The target was the FMN-binding protein from Deltaproteobacteria bacterium.

Target sequence: MRTLQAAALLVVAAPAFADQLFLRESEVPRALFGDHVTSVRKTLELSPPEIAELSKVLERKIEIRNYPYLEVHAEGAEKPVLGQIFLMDVIGQSLPITFAVGVKPDGTLQDIQVMVYREPHGDEIREKRFRAQFAGKKLQDPLVVGKDIDAISGATISSTSAAYAARKGLALADLLQRRMAGKR

Starting binder: MEILEASKPQQVEPNFVEYYRIVRINGKKYLMREFLYEKNGKRKRYLSFEPLDEEDLEEYKEVIKEENKQ

Modelled complex:
Amino acid sequence: MRTLQAAALLVVAAPAFADQLFLRESEVPRALFGDHVTSVRKTLELSPPEIAELSKVLERKIEIRNYPYLEVHAEGAEKPVLGQIFLMDVIGQSLPITFAVGVKPDGTLQDIQVMVYREPHGDEIREKRFRAQFAGKKLQDPLVVGKDIDAISGATISSTSAAYAARKGLALADLLQRRMAGKR
Amino acid sequence: MEILEASKPQQVEPNFVEYYRIVRINGKKYLMREFLYEKNGKRKRYLSFEPLDEEDLEEYKEVIKEENKQ
Repeated sequence: MRTLQAAALLVVAAPAFADQLFLRESEVPRALFGDHVTSVRKTLELSPPEIAELSKVLERKIEIRNYPYLEVHAEGAEKPVLGQIFLMDVIGQSLPITFAVGVKPDGTLQDIQVMVYREPHGDEIREKRFRAQFAGKKLQDPLVVGKDIDAISGATISSTSAAYAARKGLALADLLQRRMAGKR
Repeated sequence: MEILEASKPQQVEPNFVEYYRIVRINGKKYLMREFLYEKNGKRKRYLSFEPLDEEDLEEYKEVIKEENKQ
């Protein structure tokens, strides 16, 4: 009589992901600034006074000093700087949303796009009609849903997250640009 | 799941921390973000996986190395 021997087969299944990857980091510069650009990844390291200023602007206690960004250049012989893109995660209704926030050298917002959306609803903030509200905004603007930003119906919380991301990106860009001017 | 690279914890904002890891699952490489945060008075943990192509893979290896310096 034979004893049945079962070989232990360890099968590691691929993870099931609900997350929607809309933009890889390598795609972000072209998505925000157009097809004829290059970029360099840099880090903005804030001083203690700059962290305190950022915390005041965002009305939150900020402790992180290092903020990655992409410096975007036009193609061509002179390769002028077109702006910076700040990458950030902001909590939405329940899960974080990954944003890319582009700011021009004059301190105005170029564009805001979702890189990763992790919830079943509220990704309508990717639509051009919503994003267009942010173009040209400055740090001095309210950037508040219900004031200068209209939410998308059914996506109020993600609309609020986008407005916060825009404010944070503009604030970081302002600190970066003043730092460069203050070095004189 | 095999962890190839791991960052130190990164404070994103109050009560919001994330870790970056490069992981291998069934021969494919992913950026794994581990989010630890508070929402509506409750602690939450979420694992987010993004497939990495060659360009992003090399970029995030450098990111993690730089994050771990300090």

Every structure and effect described here was computed rather than measured.

The first trial was F35L/E55N/Y60H. The binder's Phe35 lay against the target's Asp89, Pro96 and Arg118, while its helix touched Ser26 through Glu55 and hydrogen-bonded to Glu25 through Tyr60. In a word, the prediction was worse, and by a wide margin. No reliable binding mode emerged, so I couldn't trace the damage to any one edit.

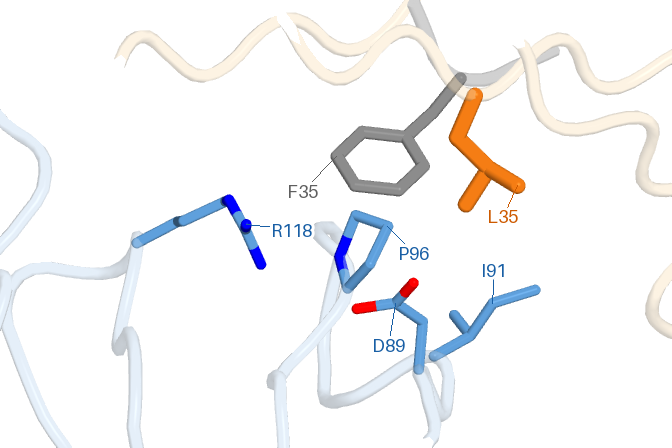
F35L overlaid on the earlier pose near Asp89, Pro96 and Arg118, with the old side chain gray, the new one orange and target residues blue. Here and below, any dashes link polar atoms that lie close in one sampled model; the description keeps to bonds found in a majority of the models.

Trial 2, Q11E/Y60L/V63R, replaced Tyr60 along with Gln11 and Val63, which rested on the target's Ile64 and Arg41. Predicted binding deteriorated sharply. Again the binder could not be placed with confidence, though an arginine facing Arg41 might well have been repelled.

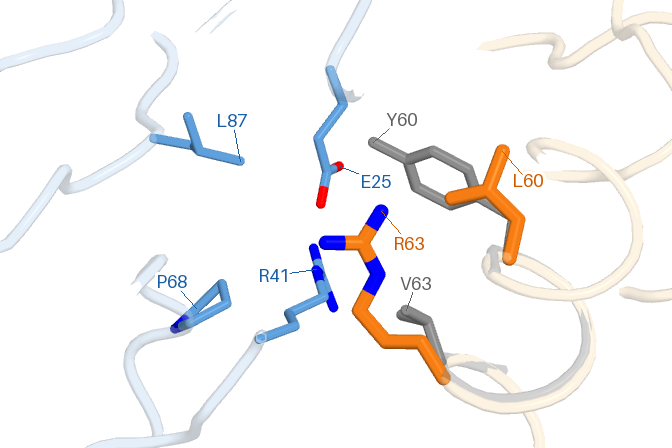
Y60L and V63R overlaid on the earlier pose near target Glu25 and Arg41.

In trial 3, R33H/S48W/E59Q, the outgoing Arg33 and Glu59 formed salt bridges with the target's Asp89 and Arg41, and Ser48 hydrogen-bonded to Asp19 and Arg118. Against the incumbent, still the starting design, this was predicted to be a much weaker binder. The binder moved, His33 lost touch, and Gln59 bonded to Glu25. Trp48 reached Ala16, Leu21, Val116 and Arg118, but its bulk probably couldn't replace the serine's hydrogen bonds.

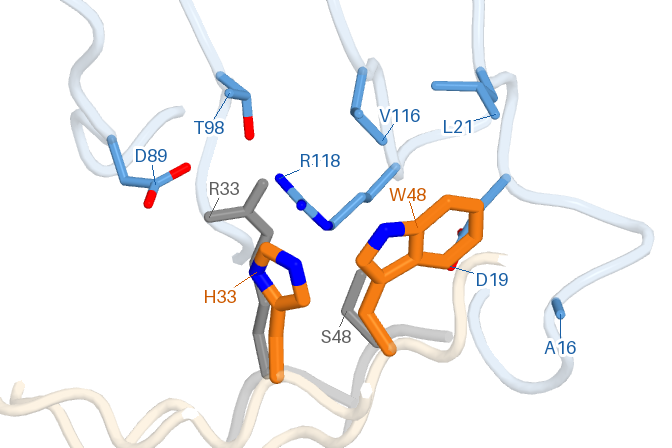
S48W and R33H with target Asp19, Leu21, Asp89 and Arg118.

Trial 4 was F16L alone, on a binder strand where phenylalanine covered the target's Asp89, Ile91 and Pro96. Predicted affinity went up, making this the incumbent. Leucine kept the first two contacts, while the binder's Val12 gained a backbone hydrogen bond to Lys168 and Pro14 met Ile62. I suspect the smaller hydrophobic group let the neighboring stretch settle closer.

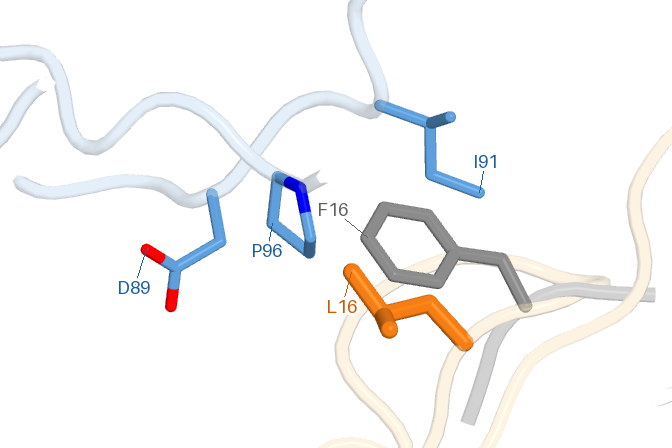
F16L with target Asp89, Ile91 and Pro96.

Trial 5, F35M/L47F/K69R, changed Phe35 again, plus Leu47, which touched the target's Leu10, and Lys69, which had no stable partner. My one-word summary of the prediction would be worse. Met35 kept all the phenylalanine's partners, but Phe47 left Leu10, Arg69 found nothing, and the binder's Lys39 slipped off Ile91. The lost hydrophobic packing may have been the cost.

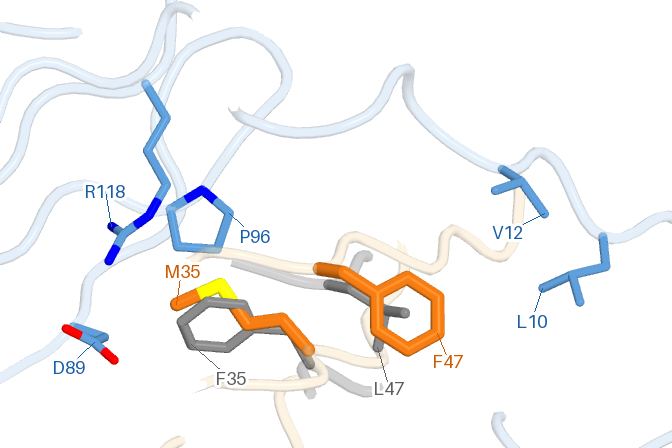
F35M and L47F with target Leu10, Asp89, Pro96 and Arg118.

Trial 6 was Y37F/E59Y/Y60W. Tyr37 sat on the target's Ile91, Ser94, Leu95 and Pro96 and bonded to the Ser94 backbone. On the helix, Glu59 paired with Arg41 but lay near the like-charged Glu25, Tyr60's partner. Modelled binding improved, and all three edits were kept. Phe37 held the same packing without the hydroxyl, both new helix aromatics leaned on Glu25, and Tyr59 hydrogen-bonded to it. Replacing a repulsion with a hydrogen bond plausibly helped, although salt bridges also rearranged, with the binder's Asp56 engaging Arg24 and its Arg33 releasing Asp89.

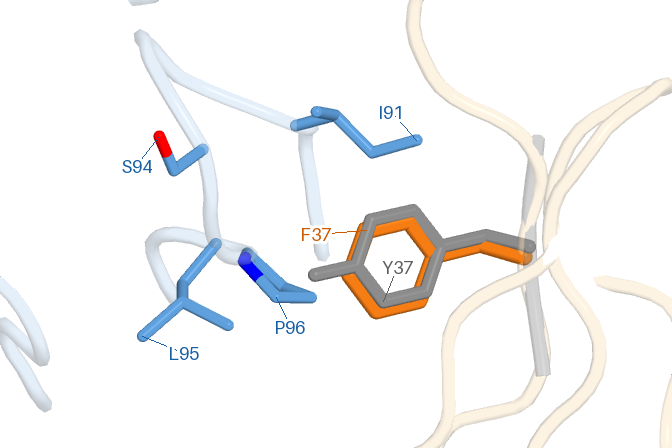
Y37F with target Ile91, Ser94, Leu95 and Pro96.

Trial 7, R33S/F35I/E50R, altered Arg33, near the target's Arg118, Phe35 in its usual site, and Glu50, which touched Leu21 and paired with Arg24. Compared with the incumbent, the variant was expected to bind far more weakly. In a displaced pose, Ser33 made no lasting contact, Ile35 retained only Pro96, and Arg50 paired with Glu25 instead. Both the thinner packing and the charge reversal were suspects.

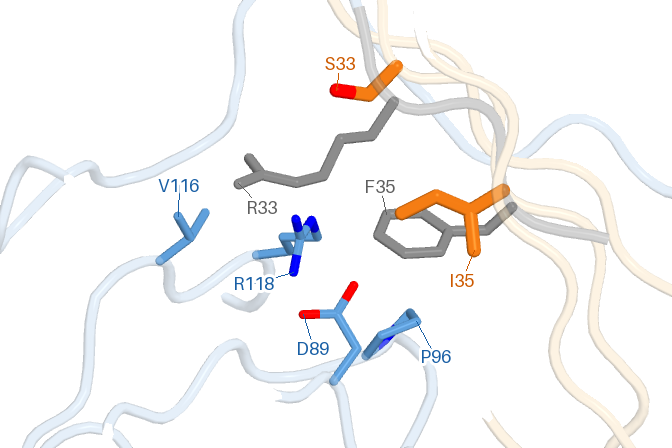
F35I and R33S with target Asp89, Pro96 and Arg118.

In trial 8, R21Y/K39L/E67L, Arg21 had no steady partner, Lys39 touched the target's Ile91 and bonded to the Gly92 backbone, and Glu67 paired with Arg41. Computed affinity rose, and the trio was carried forward. Leu39 packed on Ile91 and Ser94, Tyr21 made no steady contact, and Leu67 only grazed Arg41. The binder's Arg33 regained Asp89 and bonded to Thr98, and Val12 also met Asp89. Leucine seemed well suited to Ile91, but its contribution wasn't isolated.

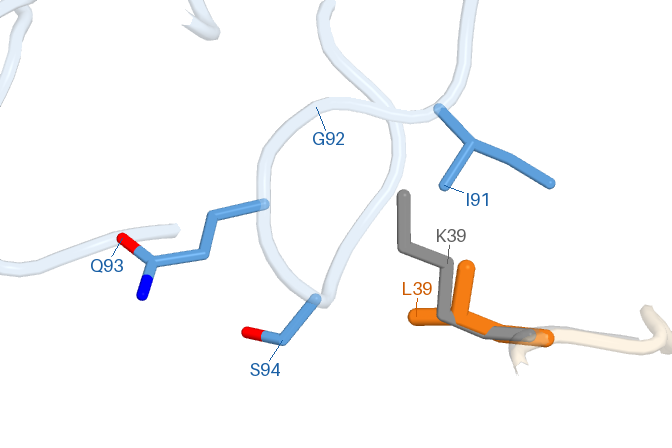
K39L with target Ile91, Gly92 and Ser94.

Trial 9 was E13D/K44R/E50R. Glu13 bridged the target's Arg60 and Lys168 and both bonded to and packed on Tyr164. Lys44 bonded to the Ser94 backbone, and Glu50 held Arg24. The predicted verdict was worse, greatly so. The binder shifted, Asp13 kept only Arg60, and Arg44 scarcely reached Ser94. Arg50 again turned to Glu25, suggesting that a positive charge here pulled the binder out of register.

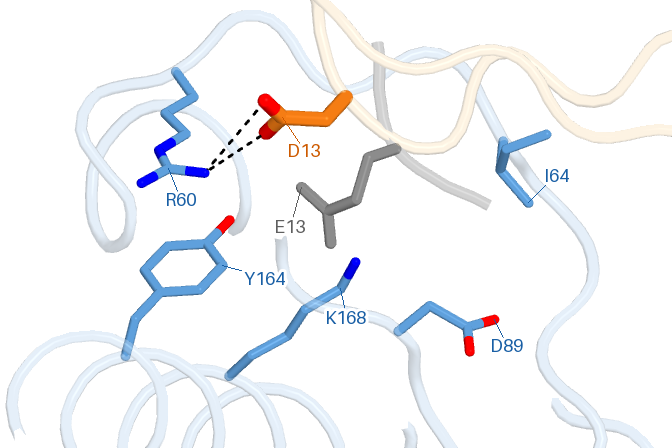
E13D with target Arg60, Tyr164 and Lys168.

Trial 10, E13D/K44L/Y59E, revisited Glu13 and Lys44 and removed the tyrosine bonded to the target's Glu25. Binding deteriorated in the prediction. This time Asp13 kept both salt bridges and the hydrogen bond, losing only the packing on Tyr164. Leu44 could not bond to Ser94, Glu59 restored the repulsion with Glu25, and Trp60 lost contact there, so the shorter acid needn't have been the cause.

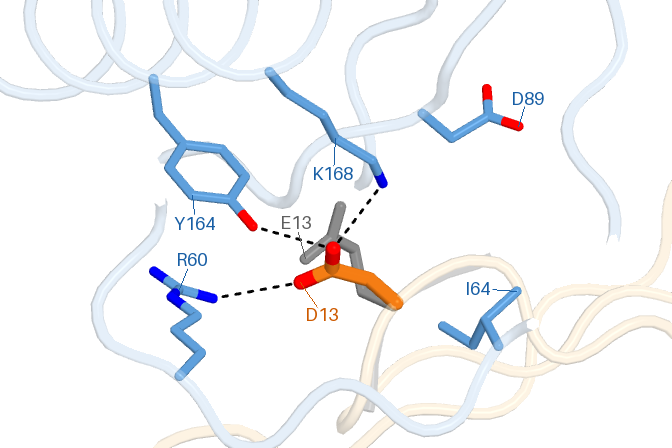
E13D with target Arg60, Asp89, Tyr164 and Lys168.

Trial 11, Q11E/Y46L/E50K, changed Gln11 on the target's Ile64, Glu50 beside Arg24, and Tyr46, which bonded to Asp19 and lay against it, Leu95 and Arg118. This was probably a far weaker binder than the incumbent. The pose moved, with Glu11 near the target's like-charged Glu63, Leu46 touching only Leu95 and Pro96, and Lys50 drawn to Glu25. Each edit seemed to sacrifice a polar match or introduce a mismatch.

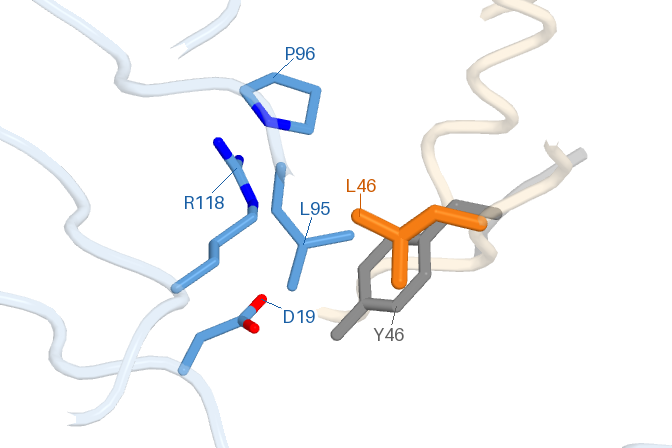
Y46L with target Asp19, Leu95, Pro96 and Arg118.

Trial 12 was the single edit W60H, where tryptophan leaned on the target's Glu25. Predicted affinity went down. Histidine still touched Glu25, but the binder's Val12 left Asp89 and its Gln70 lost a hydrogen bond to Thr43. The local contacts didn't explain this, though the larger ring may have steadied the helix.

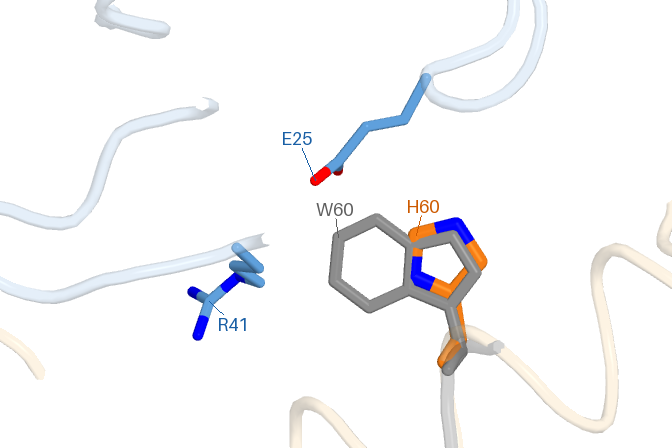
W60H with target Glu25 and Arg41.

In trial 13, L16S/L39E/Y59W, the two leucines flanked the target's Ile91, with Leu16 also on Asp89 and now Pro96, while Tyr59 bonded to Glu25. Summed up briefly, the prediction was much worse. The binder repositioned, and Trp59 spread over Glu25, Arg41, Pro68, Tyr69, Leu70 and Leu87. Ser16 hardly touched Ile91, and Glu39 bonded to Ser94 instead. The new helix packing apparently couldn't offset losing both leucines.

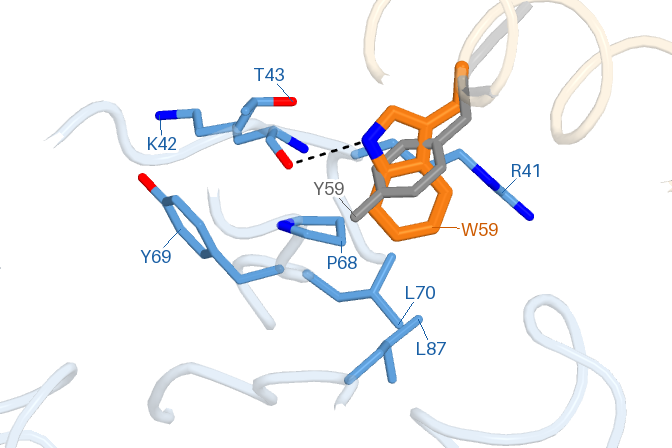
Y59W, with the old binder overlaid on the new pose, near target Arg41, Pro68, Leu70 and Leu87.

Trial 14, Q11A/L16Y/K44R, replaced the residues contacting the target's Ile64, the Asp89/Ile91/Pro96 patch and the Ser94 backbone, respectively. Expected binding declined. Ala11 and Arg44 merely brushed the target, and Tyr16 retained only Ile91. The binder's Val12 lost the Lys168 bond gained with F16L, consistent with a ring being too bulky at position 16.

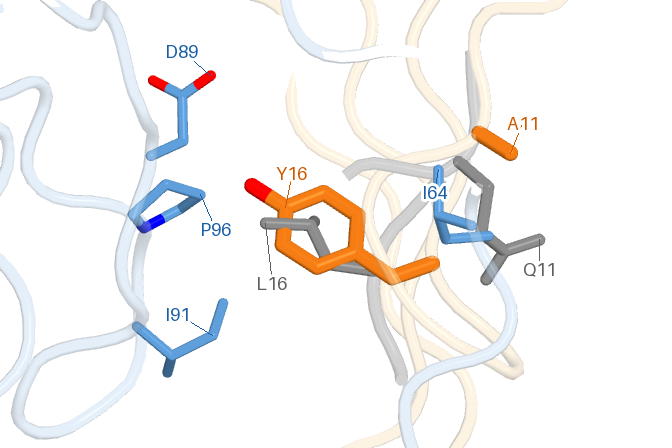
L16Y and Q11A with target Ile64, Asp89, Ile91 and Pro96.

Trial 15 was P51L, at a proline that skimmed the target's Leu21 and Arg24. The variant was predicted to bind about as well as the incumbent, which stayed. Leu51 hydrogen-bonded to Arg24 through its backbone, so the side chain probably mattered little.

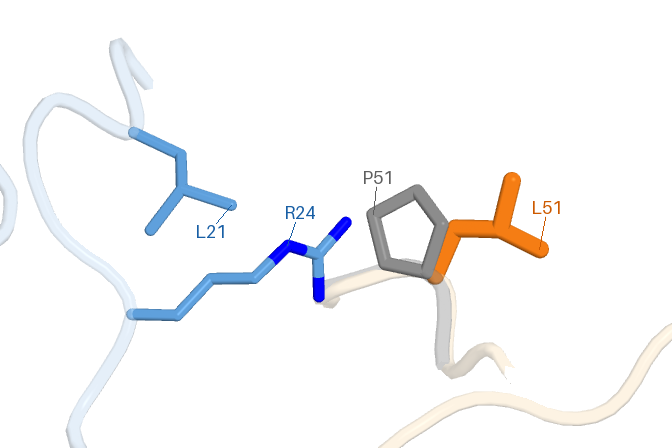
P51L with target Leu21 and Arg24.

The best design was therefore that of trial 8, carrying F16L/R21Y/Y37F/K39L/E59Y/Y60W/E67L. It had a confidently modelled interface and was predicted to bind far better than the start.

Final binder: MEILEASKPQQVEPNLVEYYYIVRINGKKYLMREFLFELNGKRKRYLSFEPLDEEDLEYWKEVIKELNKQ

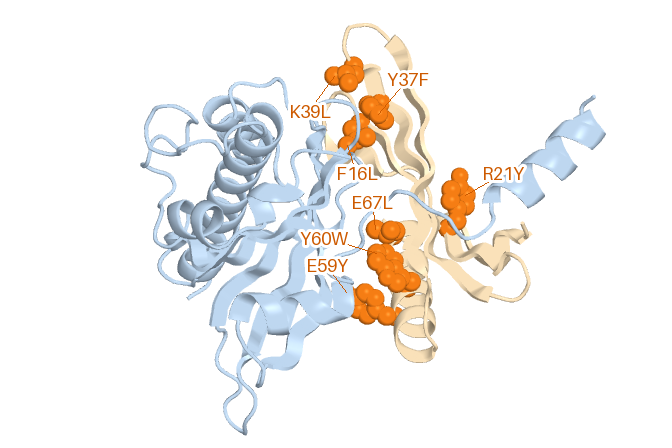
The final complex, with the target pale blue, the binder pale orange and the changed side chains as orange spheres.

The predictions favored hydrophobic cover for the target's Ile91–Pro96 stretch, supplied by the binder's Leu16, Phe35, Phe37 and Leu39. Around it, they favored matched polar groups: Glu13 for the target's Arg60, Tyr164 and Lys168, Arg33 for Asp89, Lys44 for the Ser94 backbone, Tyr46 and Ser48 for Asp19 and Arg118, and Glu50 and Asp56 for Arg24. On the helix, neutral aromatics, Tyr59 and Trp60, suited the target's Glu25.

They disfavored a positive charge at binder position 50, acids at 11 or 59, smaller residues at 35, and either serine or an aromatic at 16. Only leucine over phenylalanine at 16 and tryptophan over histidine at 60 were preferences shown by single edits, and the rest were inferred from combinations.